Recognition of a DUF1400 domain-containing protein by a minibinder

The target is a DUF1400 domain-containing protein from Cyanophyceae, or possibly one domain of it. Its site combines helical surfaces, bearing hydrophobic side chains and arginines, with the loop that ends the chain.

Target sequence: MRLFSLLLRYGFASWVSAAIVFSSTSVFAAERVVLKYRAFRESIAIEDLTKFARTGEMSPDLRVNLALARQDPQTIRQSLTNTVTVDPILLDRFLNNALGELLLDEIGKTIHPPSRQANRQALRAAITLSARDRQLSLLEILQNYPTTDVEVEGDRLEAVYSQLRRLEGTLKNFLK

Starting binder, 64 residues: SDYEKFEDKEEAKRFLERKIRYVTRRIREVRREGEDADPEELANLEDQLEFAIAFYADVEREED

The two are predicted to dock like this:
């Protein structure tokens, strides 16, 4: 509890500042994922990914797009829905630290806006919002991404999940 | 855990110094296991050490 008090004081001030900046602008939640894999580039509705994650059911467009990209639907579904558990306050402290910024830059190679501007800020905002309930998934990061289109490098998704798992382990054991 | 007692910068620094010492000792102990060492445990301890050092630097910069 007292560690949370301290983390809240040092981390919360940083988190509040970032949230204020995003709250004072027009922020769009992502509506489409532009899936990129080698020469393949196709737009997929976030709504279709959400339904697929929830039910396993693919829209006709999603089925065709995953087949053309040679992606196994079960593997994609697991990558989207697998969660990591993180303390939101400790996570915020990490993401506003220089080490966490390197992680945001790495994830930004996979998940980024079409413009590739403000990647780190957009990812920090999306991850912070997605982790409010202490659980974080790739689907939530995409759903909360603050641009209408979010581009995803399809062959790097497992690497992002692996990095989130590594972060989960670091933060979880840090409190023990 | 005593780290729950933090109230100010000096308490945070003391916790982080203890964490750094603890994790450094654990790294040495795990490395002494040689081929029996768990590489995932070692990697996790090294990640914790990096975070603790970076966190300490942030606390130092915050001035109060």

At the outset, the binder's two helices gather around target Phe174, and the second also runs past target Arg93, Asn97 and Arg166. All structures and outcomes here are computed predictions, not laboratory measurements. Each candidate is made from, and compared with, the best design so far, called the template. Substitutions are always in the binder.

1. With Gln48Lys, in the second helix, the predicted interaction with the target suffers. Glutamine lies against target Asn173 and Phe174, whereas the lysine variant cannot be placed reliably, leaving the cause unclear. The starting design remains the template.

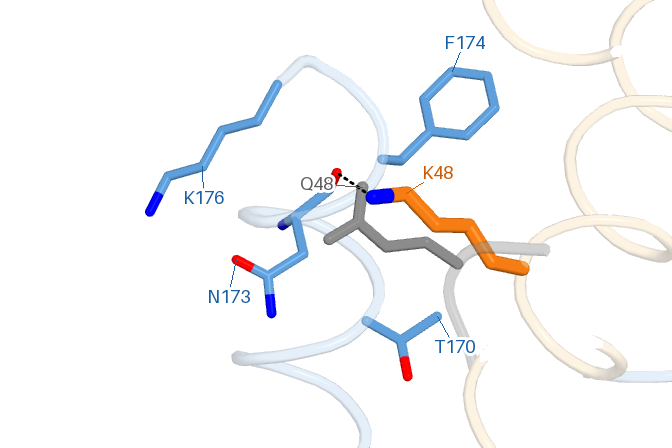
Gln48Lys, with the old side chain gray, the new one orange, and target Thr170, Asn173, Phe174 and Lys176 blue. The close-ups each come from a single predicted structure, whose polar contacts are dashed; a bond that most other predictions lack is treated as absent in the text.

2. The Val59Ile, Glu62Asn variant's modelled grip is looser than before. Binder Val59 only grazes target Arg93, but Glu62, in the tail, forms a salt bridge with it. The candidate has no dependable pose, perhaps because that charge is gone, although neither substitution is tested alone.

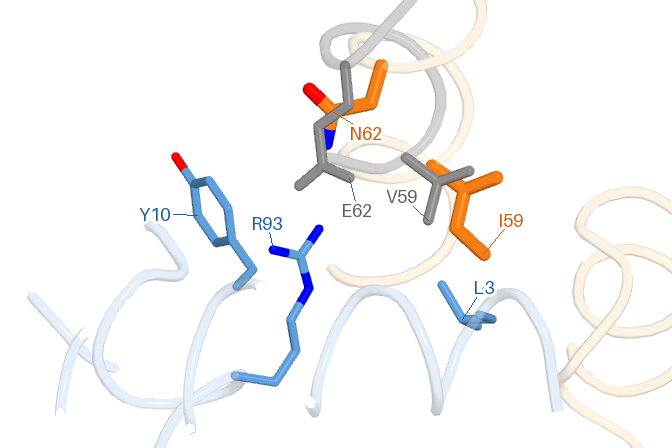
Glu62Asn and Val59Ile with target Leu3, Tyr10 and Arg93.

3. For Asp8Trp with Gln48Trp, the computed verdict is a loss. The loop aspartate merely brushes target Arg9, while the glutamine meets target Asn173 and Phe174. No clear binding mode emerges; a bulky ring at position 48 may crowd the target's terminal loop.

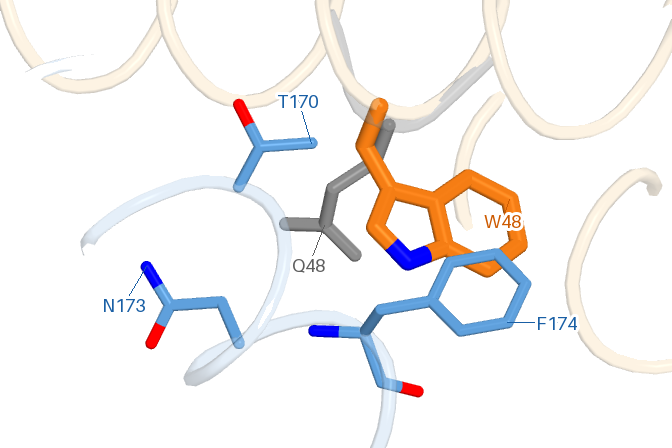
Gln48Trp overlaid on the template's pose, with target Thr170, Asn173 and Phe174.

4. Lys5Glu with Ala54Lys is expected to weaken binding. Binder Lys5, in the opening loop, has no regular partner, whereas Ala54 makes a backbone hydrogen bond to target Asn97. A long, charged side chain may fit poorly so near the target, but the candidate's placement is too uncertain to tell.

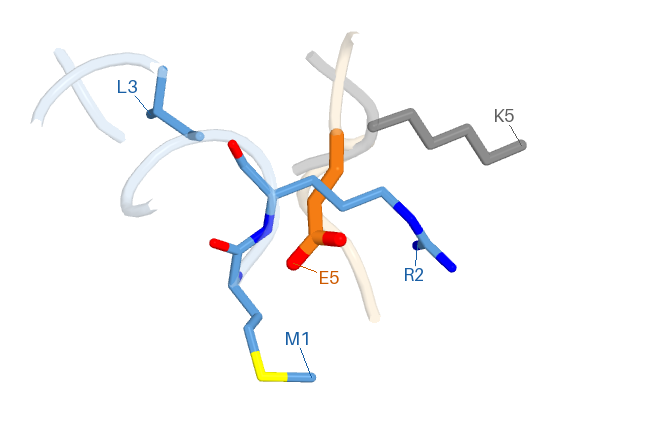
Lys5Glu overlaid on the template's pose, with target Met1, Arg2 and Leu3.

5. With Glu62Leu, the modelled interaction suffers. Leucine cannot keep the salt bridge to target Arg93, and no convincing complex forms. This single substitution suggests that the starting design relies on that charge pair.

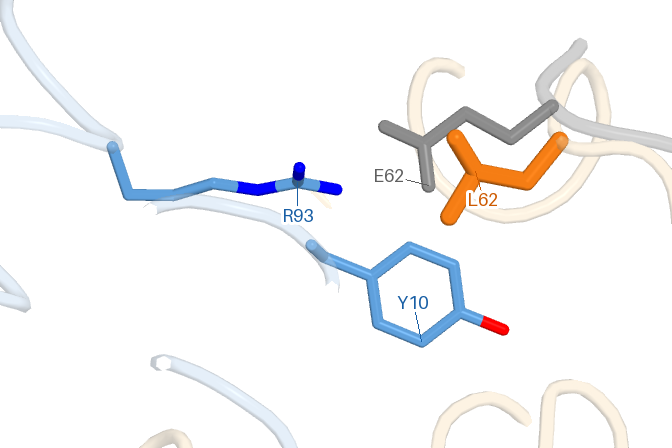
Glu62Leu overlaid on the template's pose, with target Tyr10 and Arg93.

6. The Phe55Trp variant's predicted grip is tighter than before. This second-helix position keeps its contacts with target Arg93 and Phe174 and now reaches Leu90, while binder Phe51 also settles against Arg93. The larger indole ring probably fills the space between the target's helix and terminal loop more completely. This candidate becomes the template.

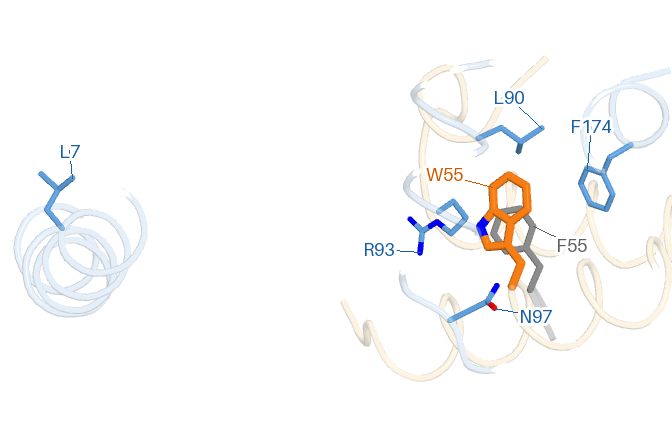
Phe55Trp with target Leu90, Arg93, Asn97 and Phe174.

7. For Glu50Val with Trp55Gln, the computed verdict is a large loss. Binder Glu50 scarcely meets target Leu99, whereas Trp55 rests on target Leu90, Arg93 and Phe174. The candidate lacks a reliable pose, and trading that broad ring for a polar amide is the likelier cause.

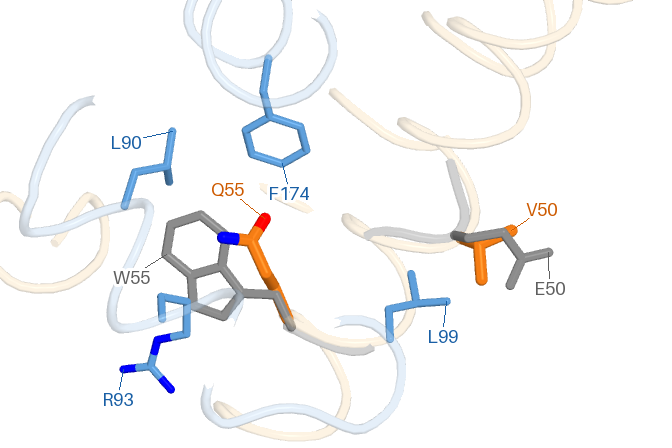
Trp55Gln and Glu50Val overlaid on the template's pose, with target Leu90, Arg93, Leu99 and Phe174.

8. Ala43Gln with Ile53Lys, both in the second helix, is expected to improve binding. Neither original residue holds a target contact. Afterward the binder shifts and Gln43 leans on target Arg166, while Lys53 stays free. Glutamine's longer reach may help, though its effect is not isolated. Both substitutions are carried forward.

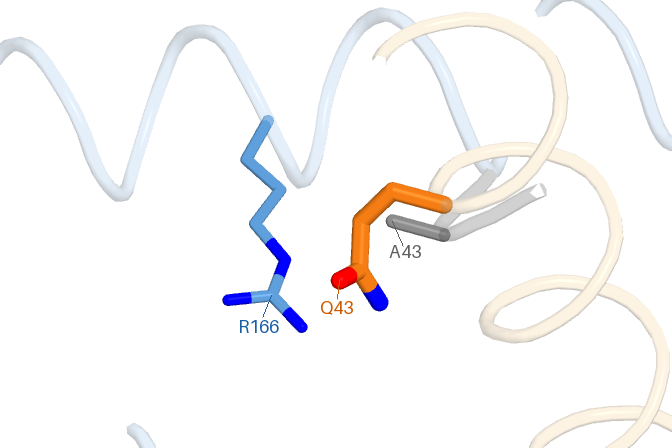
Ala43Gln with target Arg166.

9. With Trp55Leu, the predicted interaction suffers greatly. Leucine retains target Phe174 but gives up Leu90 and Arg93. As the pose moves, binder Tyr3 and Phe15 lose target Leu175 and Phe174, respectively. Hydrophobicity alone seems insufficient here without the breadth of an aromatic ring.

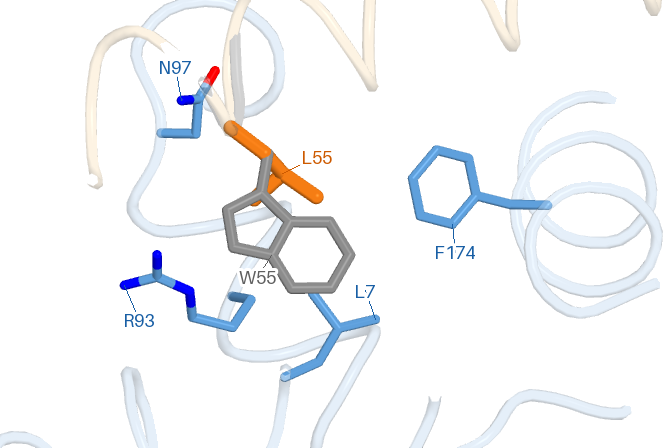
Trp55Leu, with the old binder overlaid on the new pose, and target Arg93, Asn97 and Phe174.

10. The Asn44Trp, Glu50Asp, Glu63Phe variant's modelled grip is looser than before. Binder Asn44 hydrogen-bonds to target Asn173 and the Gly169 backbone; tryptophan simply rests on Gly169. Position 50 still skims target Leu99, and position 63 remains unengaged. The shifted binder gains hydrogen bonds to target Thr170 and exchanges some packing contacts, apparently without making up the difference.

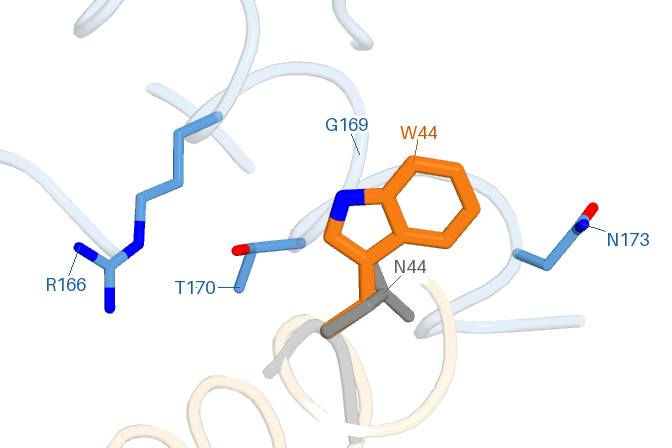
Asn44Trp with target Arg166, Gly169, Thr170 and Asn173.

11. For Asp2Pro, Lys19Arg, Glu62Arg and Glu63Lys together, the computed verdict is a large loss. Only Lys19, in the first helix, engages the target in this template, lying on Phe174 and hydrogen-bonding to the backbone of Phe174 and Lys176. No trustworthy pose remains. Arginine may not reproduce that geometry, though the tail's reversed charges could also matter.

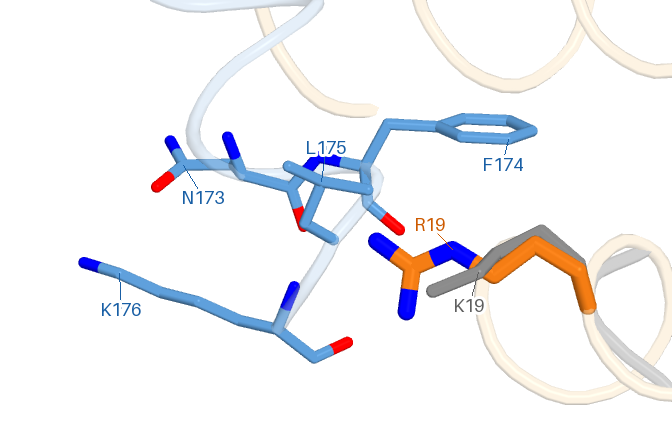
Lys19Arg overlaid on the template's pose, with target Asn173, Phe174, Leu175 and Lys176.

12. Leu16Gly with Asp64Gly is expected to weaken binding sharply. Binder Leu16 only brushes target Phe174 and Asp64 has no lasting partner, so contacts hardly explain why the candidate finds no settled position. Glycine, flexible and without a side chain, may destabilize the first helix.

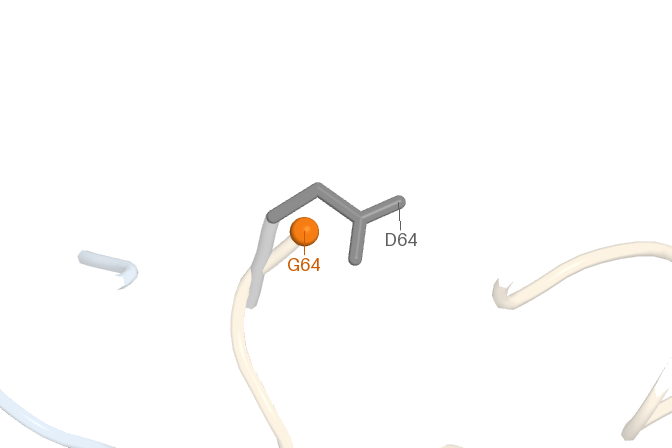
Asp64Gly overlaid on the template's pose, with no target residue near enough to draw.

13. With Gln48Leu and Glu62Gln, the modelled interaction suffers badly. Binder Glu62 no longer has a steady contact to lose, but Gln48 still lies against target Asn173 and Phe174. The complex becomes ill defined, possibly because leucine offers no polar group to the target's terminal loop.

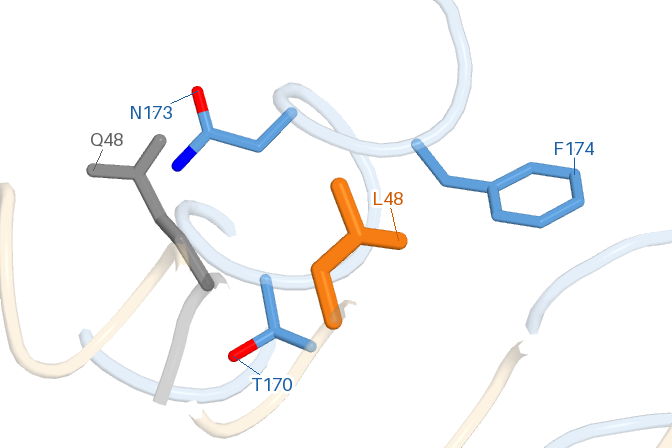
Gln48Leu with target Thr170, Asn173 and Phe174.

14. The Lys5Gln, Gln48Lys variant's predicted grip is tighter than before. Position 5 has no steady contact either way. Where Gln48 only packed, Lys48 hydrogen-bonds to the backbone of target Gly169, Thr170 and Lys172 and lies along Thr170 and Phe174. Its ammonium group plausibly caps the carbonyls exposed at the helix end. In the shifted pose, binder Phe15 and Leu16 gain packing on the terminal loop and Glu40 pairs with target Arg165, while binder Gln43 loses its packing and Asn44 its hydrogen bonds. Both substitutions enter the template. Gln48Lys alone is unfavorable in candidate 1, so its value appears to depend on the surrounding sequence.

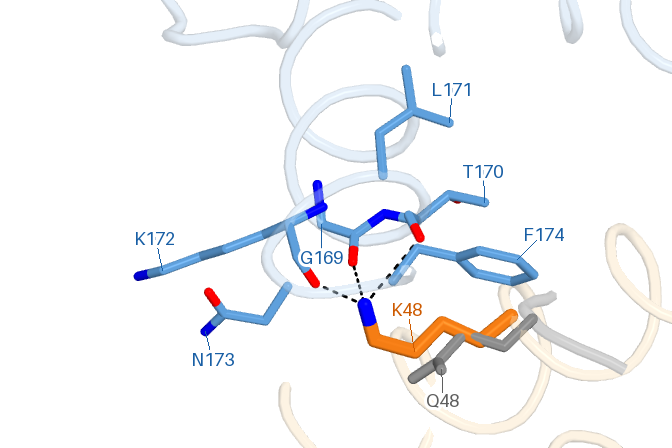
Gln48Lys with target residues Gly169 through Phe174.

15. For Asp2Ala, Lys13Leu and Arg32Ala, the computed verdict is a gain. None of the original residues holds the target; afterward the pose shifts and Ala2 just grazes target Arg93. The contacts do not explain the result. All three substitutions are kept.

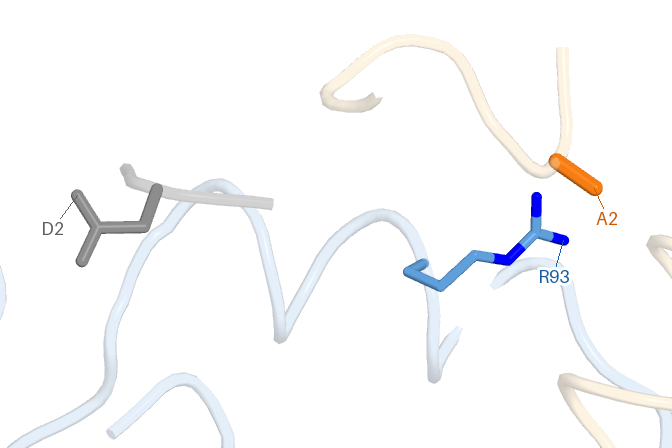
Asp2Ala, with the old binder overlaid on the new pose, and target Arg93.

16. Gln43Arg, Asp47Asn and Glu50Asp together are expected to weaken binding severely. In the template, Asp47 forms a salt bridge with target Arg166, Gln43 lightly touches the same arginine, and Glu50 rests on target Leu99. The candidate cannot be placed with confidence. Removing an acid while adding a positive charge beside Arg166 is a plausible cause.

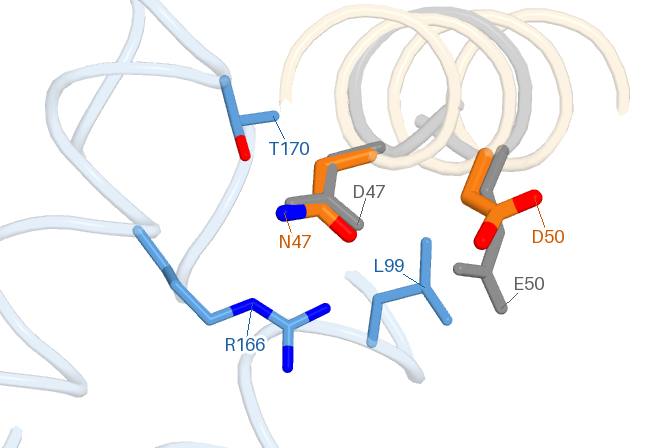
Asp47Asn and Glu50Asp overlaid on the template's pose, with target Leu99, Arg166 and Thr170.

17. With Glu4Asp, Asp8Ser, Val30Leu and Glu50Ala, the predicted interaction benefits. The first three positions stay unengaged, and the shorter Ala50 largely withdraws from target Leu99. Binder Gln43 regains target Arg166, while binder Asn44 loses its packing against target Gly169. These small changes offer no clear explanation. The candidate becomes the template.

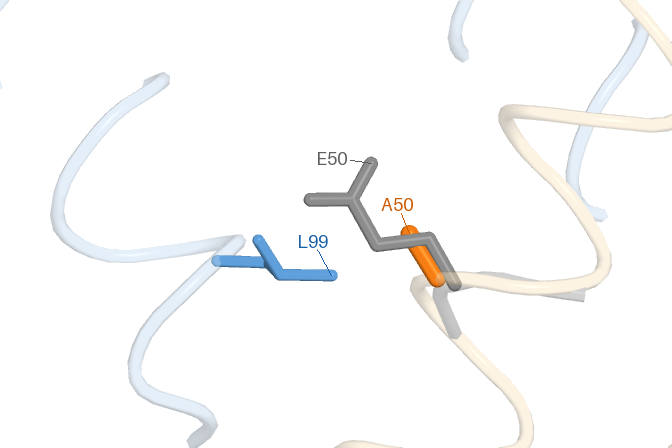
Glu50Ala with target Leu99.

18. The Leu16Ile, Lys48Ile, Asp58Asn variant's modelled grip is far looser than before. Binder Leu16 lies on target Phe174, Lys48 bonds to the target backbone, and Asp58 engages target Arg93 and Asn97. No credible pose survives. Isoleucine cannot supply lysine's hydrogen bonds, nor asparagine the salt bridge to Arg93, but the effects cannot be separated.

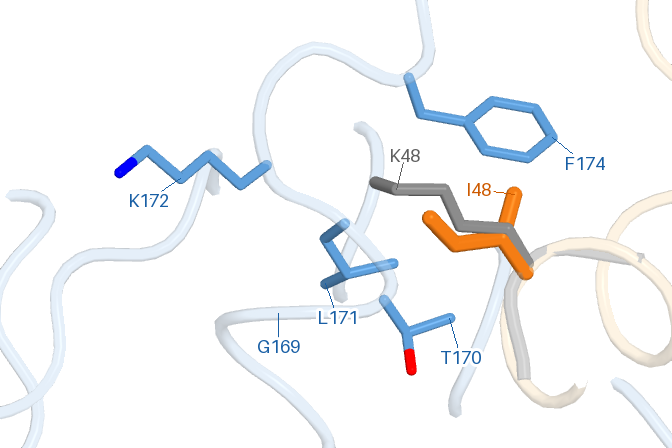
Lys48Ile overlaid on the template's pose, with target Gly169, Thr170, Lys172 and Phe174.

19. For Val23Leu, Glu35Asp and Gln43Glu, the computed verdict is roughly neutral. Positions 23 and 35 remain without partners. Glu43 adds a salt bridge to the existing packing on target Arg166, but binder Ala54 and Asp58 lose their hydrogen bonds to target Asn97. These changes may cancel, and the template stands.

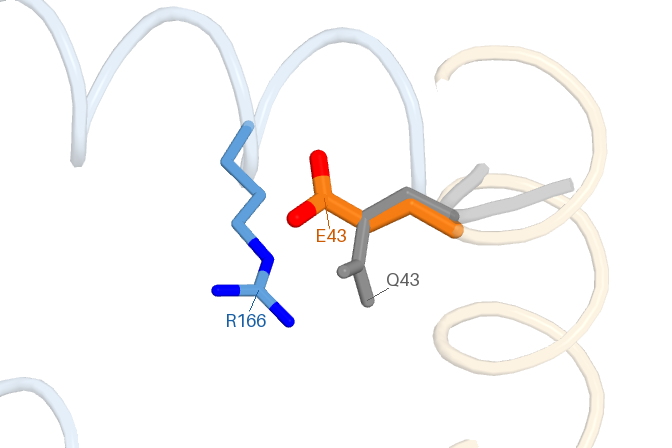
Gln43Glu with target Arg166.

The best design is candidate 17, which has a confidently modelled interface and is predicted to bind far better than the start. It carries Asp2Ala, Glu4Asp, Lys5Gln, Asp8Ser, Lys13Leu, Val30Leu, Arg32Ala, Ala43Gln, Gln48Lys, Glu50Ala, Ile53Lys and Phe55Trp.

Final binder: SAYDQFESKEEALRFLERKIRYVTRRIRELRAEGEDADPEELQNLEDKLAFAKAWYADVEREED

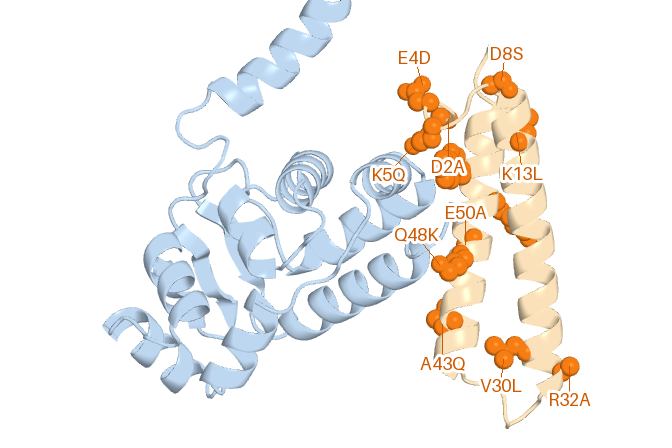
The final complex, with the target pale blue, the binder pale orange, and side chains that differ from the start as orange spheres.

The predictions favor a binder that encloses target Phe174, here with Phe15, Leu16 and Lys19 from one helix and Lys48, Phe51, Ala52 and Trp55 from the other. The clearest preference is for a broad aromatic ring at position 55, where tryptophan also reaches target Leu90 and Arg93. Beside it, binder Phe51 covers target Phe94 and Leu171.

Around this core, the favored design uses lysines at 19 and 48 to hydrogen-bond to the target backbone, although Lys48 succeeds only alongside other substitutions. Acids at 47 and 58 pair with target Arg166 and Arg93, and a small residue at 54 sits against target Asn97 and Leu99. Position 43 accepts glutamine or glutamate.

The predictions disfavor a smaller side chain at 55. With less certainty, since the substitutions come in groups, they also disfavor hydrophobic residues at 48, bulk at 44 or 54, glycine at 16, arginine at 19, and a more positive surface facing target Arg166.